Mutating a nanobody against the AbiEii toxin

The target is the nucleotidyl transferase AbiEii toxin of a type IV toxin-antitoxin system from Bacillales.

Target sequence: MGCNMRLNHLPGLTKPLLITAESLNRAEQVWLLGGSCSLLLQGVKLEKAPRDIDIYADAGGISKLHRELNFWAAVTPHLDEEGMYKSVLSHYAIEGYPVELVGGFSVTSHDSAYHVEVEHLLYDWAPENRIQDVSFRLMPLSHELVFNVLRDREDRYKAIADVIWQQPENHAELLKMILSRNNWSQSHLSIIHRLTGITL

Starting nanobody, numbered sequentially along the chain: EVQLVESGGGLVQAGGSLRLFCAASGFTVSSSSIAWLRQAPGKRREWVALISSKGTIYYADSVKDRFTISRDNAKNTVSLQMNSLKPEDTAIYFCARLQPGDDHLWGQGTQVTVSS

The two are predicted to dock like this:
Amino acid sequence: MGCNMRLNHLPGLTKPLLITAESLNRAEQVWLLGGSCSLLLQGVKLEKAPRDIDIYADAGGISKLHRELNFWAAVTPHLDEEGMYKSVLSHYAIEGYPVELVGGFSVTSHDSAYHVEVEHLLYDWAPENRIQDVSFRLMPLSHELVFNVLRDREDRYKAIADVIWQQPENHAELLKMILSRNNWSQSHLSIIHRLTGITL
Amino acid sequence: EVQLVESGGGLVQAGGSLRLFCAASGFTVSSSSIAWLRQAPGKRREWVALISSKGTIYYADSVKDRFTISRDNAKNTVSLQMNSLKPEDTAIYFCARLQPGDDHLWGQGTQVTVSS
Repeated sequence: MGCNMRLNHLPGLTKPLLITAESLNRAEQVWLLGGSCSLLLQGVKLEKAPRDIDIYADAGGISKLHRELNFWAAVTPHLDEEGMYKSVLSHYAIEGYPVELVGGFSVTSHDSAYHVEVEHLLYDWAPENRIQDVSFRLMPLSHELVFNVLRDREDRYKAIADVIWQQPENHAELLKMILSRNNWSQSHLSIIHRLTGITL
Repeated sequence: EVQLVESGGGLVQAGGSLRLFCAASGFTVSSSSIAWLRQAPGKRREWVALISSKGTIYYADSVKDRFTISRDNAKNTVSLQMNSLKPEDTAIYFCARLQPGDDHLWGQGTQVTVSS
């Protein structure tokens, strides 16, 4: 089942996104489209159009995914640890757009620690999207909610929660699994509960 | 406040040189990945140069051997030395701090115009 999102919502990103997705699909590795592109395709209202393409995978899949994007590489995969973020990070320029590949993503914010498990947890919950016969999966909204709470992006996490609230039963189980598998401060848990009504 | 401010743009004759600066406040450039991109009228935004958090440097083929990116930790700036400028280098030049999760920080851009 594909998304009904119209391409006119991403007019400058369609070609770079298709090239990226077609290339990554050849790696036969699990990956997800995240960030503002994923949010827009899932009906989240954003104030600014996406300026880049964000790809997530587990660290173990990065070498094969990179191999398919190497032609466009600006920065090859390397361990990056800055501020609240840790990942195996790489950057590409595809049709003039920045594309980043983020492997083994971890986020630490105050007393909360979140390790993103793409293959082991998120992928089976990830909605499928199709553009011009190219299929890929989107980072689930439960992930995007907690990630944007951790980085204090109130504009984003409120907009994400509005979509979740329309059908909370579609998101509740994954959200509980993300919360139970990671460490969360009481203040972050309170924000998540207030936004979603979902009790741990 | 965390921000990037570009400077050093202007009008220059073909064959000339300019030096662009990207000044950071609220974070240090020494442990950051900083990129220069450019956008000419009616064209797609393109990568120009990047210096990674580990000091690895990349250049687009079109500017390789003419442009030099460098980091000045004491001044907390990243600069782009542009030599042998061509009319095709005319664009708005942006610097950006790159981070995972589309947490990128962008400057407002500085105009470079290369006349024949």

Every structure and binding outcome here comes from computation, and none has been measured.

Round 1 combines p.Ser31Lys in the nanobody's CDR1 with p.Gln99Thr and p.Asp103Ile in CDR3, and it underperforms the starting design in silico. The variant has no reliable pose, so only the old contacts offer clues. Ser31 only grazes target Glu82, but Gln99 rests against target Tyr85, and Asp103 forms a salt bridge with target Arg151. Isoleucine cannot make that bridge, which may be part of the cost. The starting design remains the baseline.

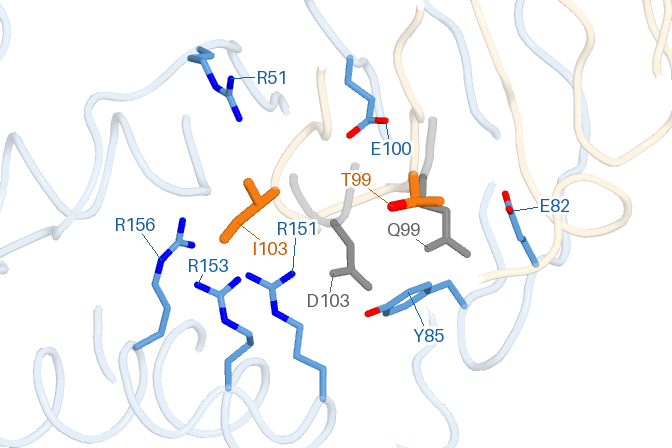
The p.Asp103Ile and p.Gln99Thr sites near target Glu82, Tyr85 and Arg151, with old side chains in gray, new ones in orange and target residues in blue. The close-ups each come from a single predicted structure, whose polar contacts are dashed; some don't hold up in repeat predictions, and the text doesn't count them.

Round 2 tries p.Leu50Ile and p.Tyr58Trp in CDR2 with p.Leu98Tyr and p.Asp103Lys in CDR3. It ranks far lower and is dropped. In the baseline, Leu50 and Tyr58 cover target Val75, Tyr58 also hydrogen bonds to the backbone of target Thr76, and Leu98 lies against target His91. The variant cannot be placed with confidence. Larger rings may crowd these sites, and Lys103 would bring a positive charge toward target Arg151, but the effects cannot be separated.

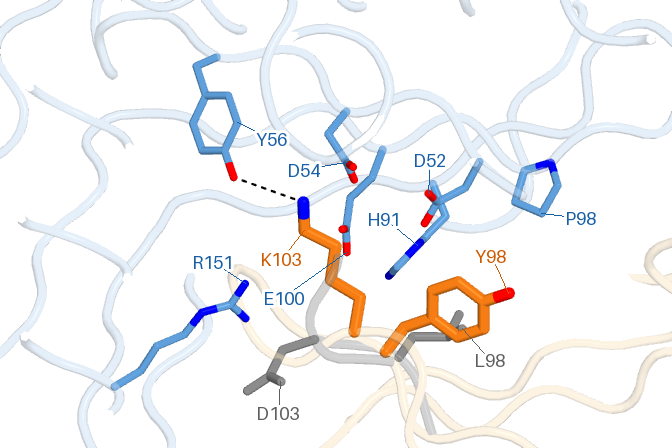
The p.Asp103Lys and p.Leu98Tyr sites, with target Asp52, Asp54, His91 and Arg151.

Round 3 brings p.Leu50Phe, p.Leu98Val and p.Gly101Met, and the modelled interaction gets much stronger. Gly101 offered only backbone hydrogen bonds, to target Tyr56, Glu100 and Arg151. Met101 keeps those to Glu100 and Arg151 and lays its side chain against target Asp54, Tyr56, Val102, Phe105 and Phe147. A flexible, nonpolar side chain suits this largely aromatic pocket. Phe50 keeps target Val75 and reaches His78, while Val98 still touches target His91.

The pose also shifts, giving new hydrogen bonds from nanobody Ser33 to target Asp80 and from nanobody Ser53 to the backbone of target Glu81. Filling the pocket is an attractive explanation, although the methionine is never tested alone. All three mutations enter the baseline.

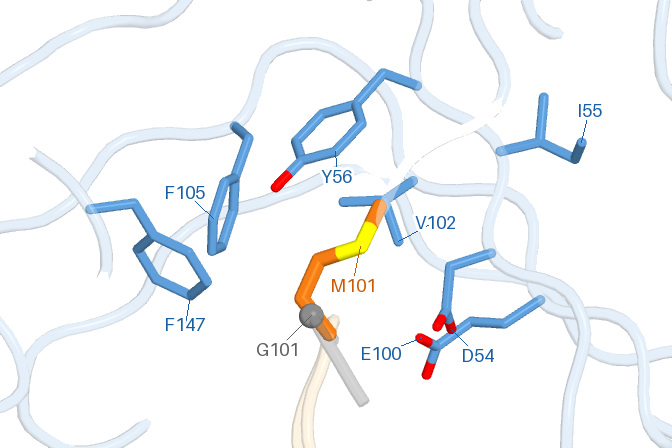
The p.Gly101Met site among target Asp54, Tyr56, Val102, Phe105 and Phe147.

With p.Ser32Val, p.Ser53Asn and p.Pro100Gly, round 4 is predicted to impair binding severely, and the baseline stays. No dependable pose emerges. Ser32 was hydrogen bonded to target Glu82, and Ser53 to target Asp80 and the Glu81 backbone. Pro100 sat against target Tyr85, Leu89, Val102 and Phe105. Valine has no hydroxyl to offer, and glycine gives up both the proline's packing and its rigidity, so there are several plausible causes.

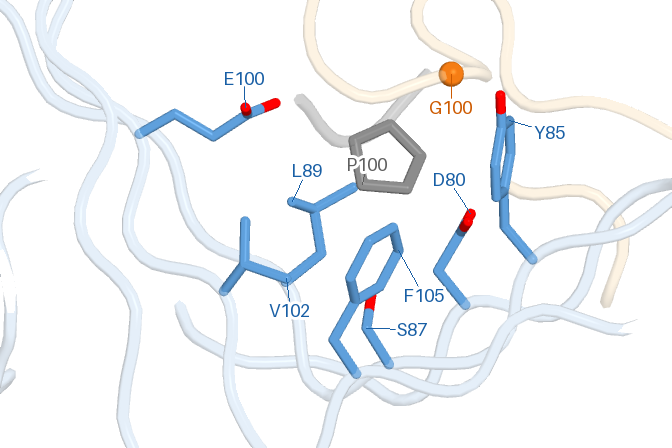
The p.Pro100Gly site near target Tyr85, Leu89, Val102 and Phe105, with the variant laid onto the baseline pose.

Round 5 makes p.Ser32Asp, p.Phe50Tyr, p.Ser52Thr and p.Ser53Thr, and ranks far below the baseline. Asp32 replaces a hydrogen bond to target Glu82 with a nearby negative charge. Thr53 leans on that glutamate but loses the serine's bonds to target Asp80 and Glu81. Tyr50 trades target His78 for packing and a hydrogen bond with His91, and Thr52 stays at the edge of His78. Elsewhere, nanobody Ser33 loses its bond to target Asp80, and nanobody Arg97 its salt bridge to target Glu82. Disruption around this acidic stretch probably outweighs the new bond. Nothing is kept.

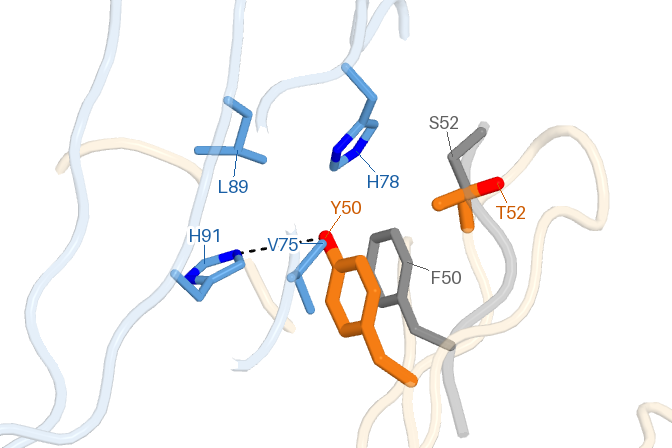
The p.Phe50Tyr and p.Ser52Thr sites, with target Val75, His78, Leu89 and His91.

Round 6 introduces p.Ser33Phe, p.Ser52Gly and p.Val98Phe. The variant underperforms by a wide margin in silico and is set aside. Without a trustworthy pose, the explanation is tentative. Phenylalanine cannot replace the Ser33 side chain's hydrogen bond to target Asp80, and a ring at position 98 may be too large beside target His91. Ser52 had only a faint contact with target His78 to lose.

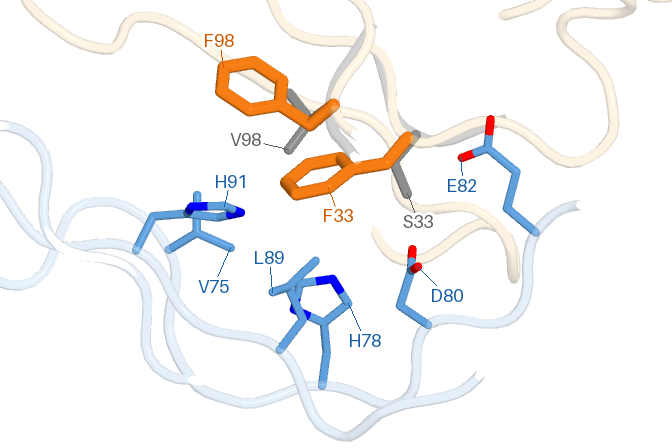
The p.Ser33Phe and p.Val98Phe sites near target Asp80, Glu82 and His91, with the variant laid onto the baseline pose.

Round 7 tests p.Ser52Arg alone, and the modelled interaction becomes far weaker. Although the serine only brushes target His78, the arginine variant has no convincing pose. My inference is that there is too little room for a long, charged side chain, so a lightly contacting residue is not necessarily free to change. Ser52 stays.

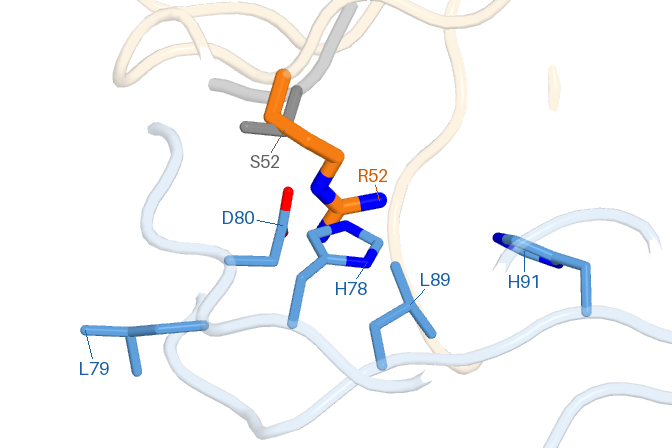
The p.Ser52Arg site near target His78, Leu79 and Asp80, with the variant laid onto the baseline pose.

Round 8 is p.Ser32Glu, which ranks lower. The hydrogen bond to target Glu82 gives way to two carboxylates close together, and nanobody Arg97 again loses its salt bridge to that residue. Nanobody Ser33 and Pro100 pick up contacts with Glu82, apparently without compensating. Charge repulsion fits both this result and the aspartate in round 5. The baseline keeps its serine.

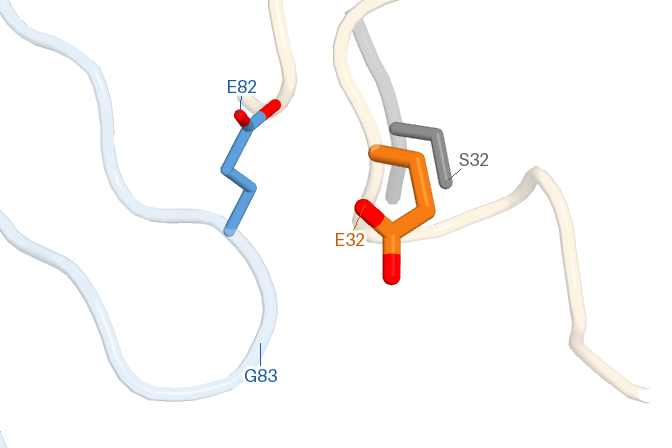
The p.Ser32Glu site beside target Glu82 and Gly83.

Round 9, p.Tyr58Phe, is predicted to improve binding. Tyr58 lies against target Val75 and His78, and the hydrogen bond it made to target Thr76 in the starting design is already absent from this baseline. Phe58 keeps the packing and extends it to Thr76. Removing a hydroxyl with no target partner probably lets the ring settle more closely. This mutation is carried forward.

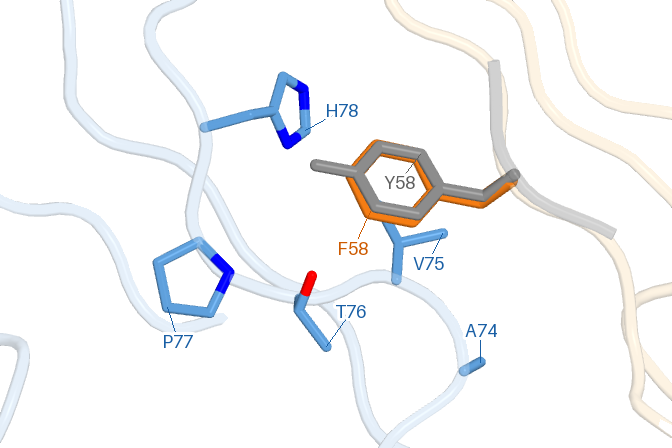
The p.Tyr58Phe site against target Val75, Thr76 and His78.

Round 10 combines p.Ser53Pro, p.Phe58Met and p.Pro100Ala, and falls far down the ranking. The pose is too uncertain to read, but each mutation alters an established contact. Proline lacks the hydrogen bond donors that Ser53 offers target Asp80 and Glu81, methionine replaces the flat ring on target Val75, Thr76 and His78, and alanine offers less surface to target Tyr85, Val102 and Phe105. None is adopted.

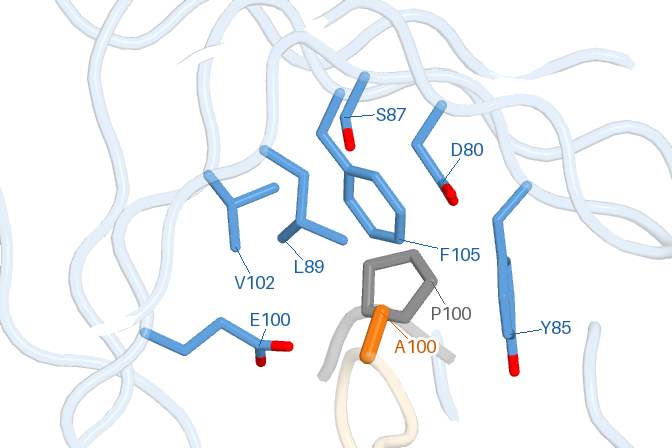
The p.Pro100Ala site, with target Tyr85, Leu89, Val102 and Phe105.

In round 11, p.Ser31Gly leaves predicted binding essentially unchanged. Serine and glycine both only skim target Glu81 and Glu82, suggesting that this hydroxyl contributes little. The baseline stays as it is.

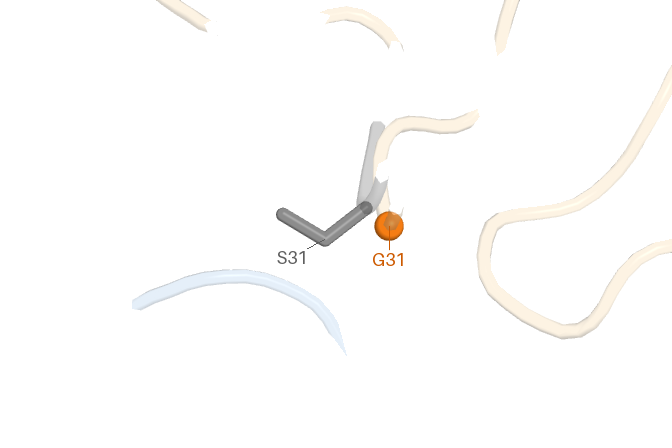
The p.Ser31Gly site, with no target residue close enough to be drawn.

Round 12 makes p.Lys54Gln in CDR2 and ranks about level with the baseline, which is retained. Lys54 lies against target Leu79 and forms a salt bridge with Glu81, whereas Gln54 hydrogen bonds to that glutamate's backbone. Either the exchange is roughly even or neither interaction is worth much.

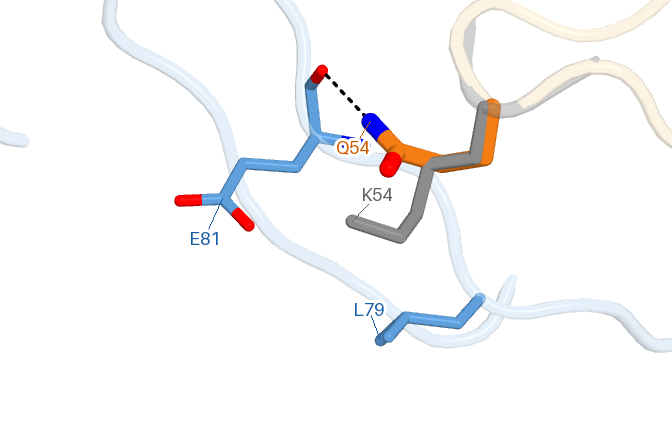
The p.Lys54Gln site next to target Leu79 and Glu81.

Round 13 revisits p.Ser31Gly and p.Lys54Gln, together with p.Thr56Glu and p.Gln99Arg. This combination outperforms the baseline in silico. Arg99 preserves the glutamine's packing on target Tyr85 and adds a salt bridge to target Glu82, while nanobody Arg97 loses its own bridge to that residue. Gly31 and Gln54 make only marginal contacts, and Glu56 just reaches target His78, where the threonine had no steady partner. Further along CDR3, Asp103 gains a hydrogen bond to target Tyr85, and Asp102 loses its salt bridge to target Arg151.

Since the first two mutations were neutral individually, the arginine is a reasonable candidate for the gain, but it cannot be separated from Glu56 or a combined effect. All four join the baseline.

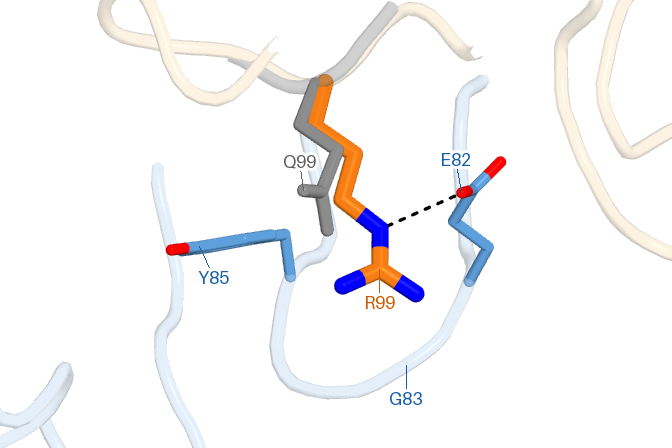
The p.Gln99Arg site, with target Glu82, Gly83 and Tyr85.

With p.Glu56Tyr in round 14, the modelled interaction weakens. The new tyrosine makes fuller contact with target His78 than the glutamate did, so the contacts do not explain the loss. Glu56 is retained.

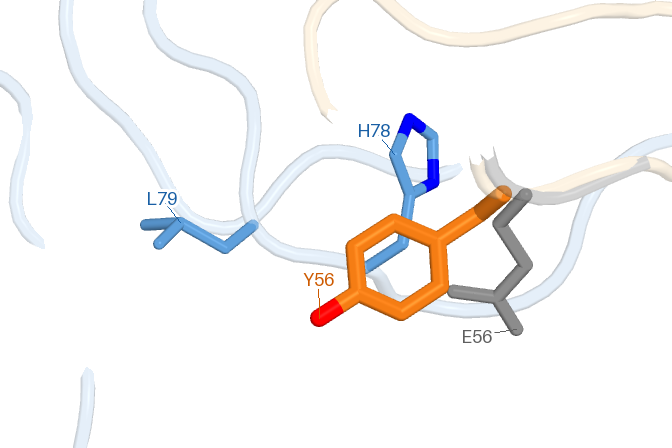
The p.Glu56Tyr site near target His78 and Leu79.

Round 15 tries p.Val98Ile, with no appreciable change in rank. Both side chains make only glancing contact with target Glu82 and His91, so the extra carbon seems to be tolerated without adding anything. The baseline keeps valine.

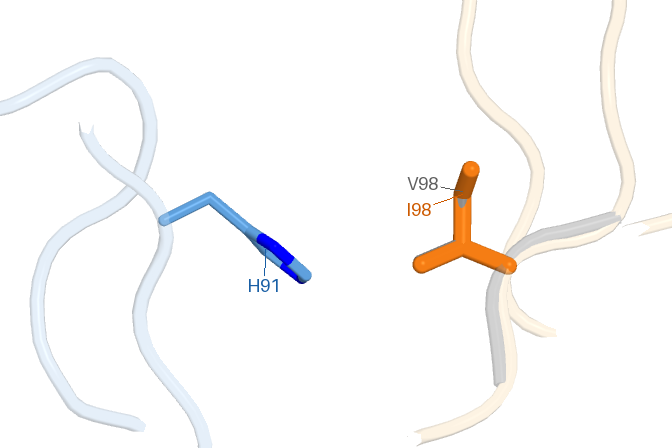
The p.Val98Ile site beside target His91.

Round 16 brings p.Ser32Pro, p.Ser53Asn, p.Asp102Tyr and p.Asp103Glu, and is predicted to impair binding greatly. Pro32 presses on target Glu82, which the serine by now only grazed, and Asn53 retains the bonds to target Asp80 and Glu81 while adding packing. Tyr102 moves from target Arg51 and Asp52 to Tyr85 and Arg151. Glu103 takes over the salt bridge to Arg51, and Tyr102 the hydrogen bond to Tyr85. Meanwhile, nanobody Ser33 loses its backbone bond to target Glu82, and nanobody Arg99 comes off target Tyr85. Those losses may matter, but no single mutation can be blamed, and the set is discarded.

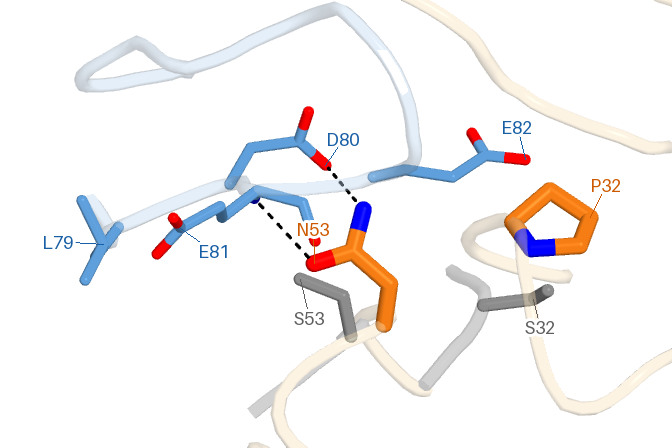
The p.Ser53Asn and p.Ser32Pro sites along target Leu79, Asp80, Glu81 and Glu82.

The best design overall is the one from round 13. It ranks far above the start, has a confidently predicted interface, and carries p.Ser31Gly, p.Leu50Phe, p.Lys54Gln, p.Thr56Glu, p.Tyr58Phe, p.Leu98Val, p.Gln99Arg and p.Gly101Met.

Final nanobody: EVQLVESGGGLVQAGGSLRLFCAASGFTVSGSSIAWLRQAPGKRREWVAFISSQGEIFYADSVKDRFTISRDNAKNTVSLQMNSLKPEDTAIYFCARVRPMDDHLWGQGTQVTVSS

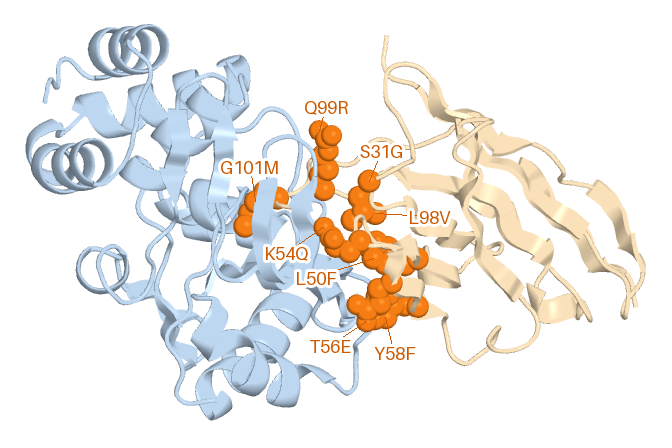
The whole final complex, with the target in pale blue, the nanobody in pale orange and side chains that differ from the start as orange spheres.

For this target, the predictions favor nonpolar packing at two patches. At the first, nanobody Pro100 and Met101 cover the surface formed by target Tyr56, Tyr85, Leu89, Val102, Phe105 and Phe147, with the Met101 backbone bonded to target Glu100 and Arg151. At the second, nanobody Phe50 and Phe58, alongside framework Trp47, cover the area around target Val75 and His78. Phenylalanine at 58 has the most direct support, since it was tested alone.

Along the acidic stretch from target Asp80 to Glu82, the predictions favor small hydrogen bond donors at nanobody positions 32, 33 and 53, and an arginine at 99 that pairs with target Glu82 while resting on Tyr85. In the best model, nanobody Asp102 and Asp103 add polar contacts with target Arg51 and Tyr85. Nanobody positions 31 and 54 tolerate glycine and glutamine respectively, and 98 accepts valine or isoleucine.

The clearest things to avoid in the nanobody are a negative charge at 32, arginine at 52 and tyrosine at 56. Shrinking Pro100, putting an aromatic ring at 98 and replacing Ser33 or Ser53 also look unfavorable in the predictions, though that evidence comes only from combined mutations.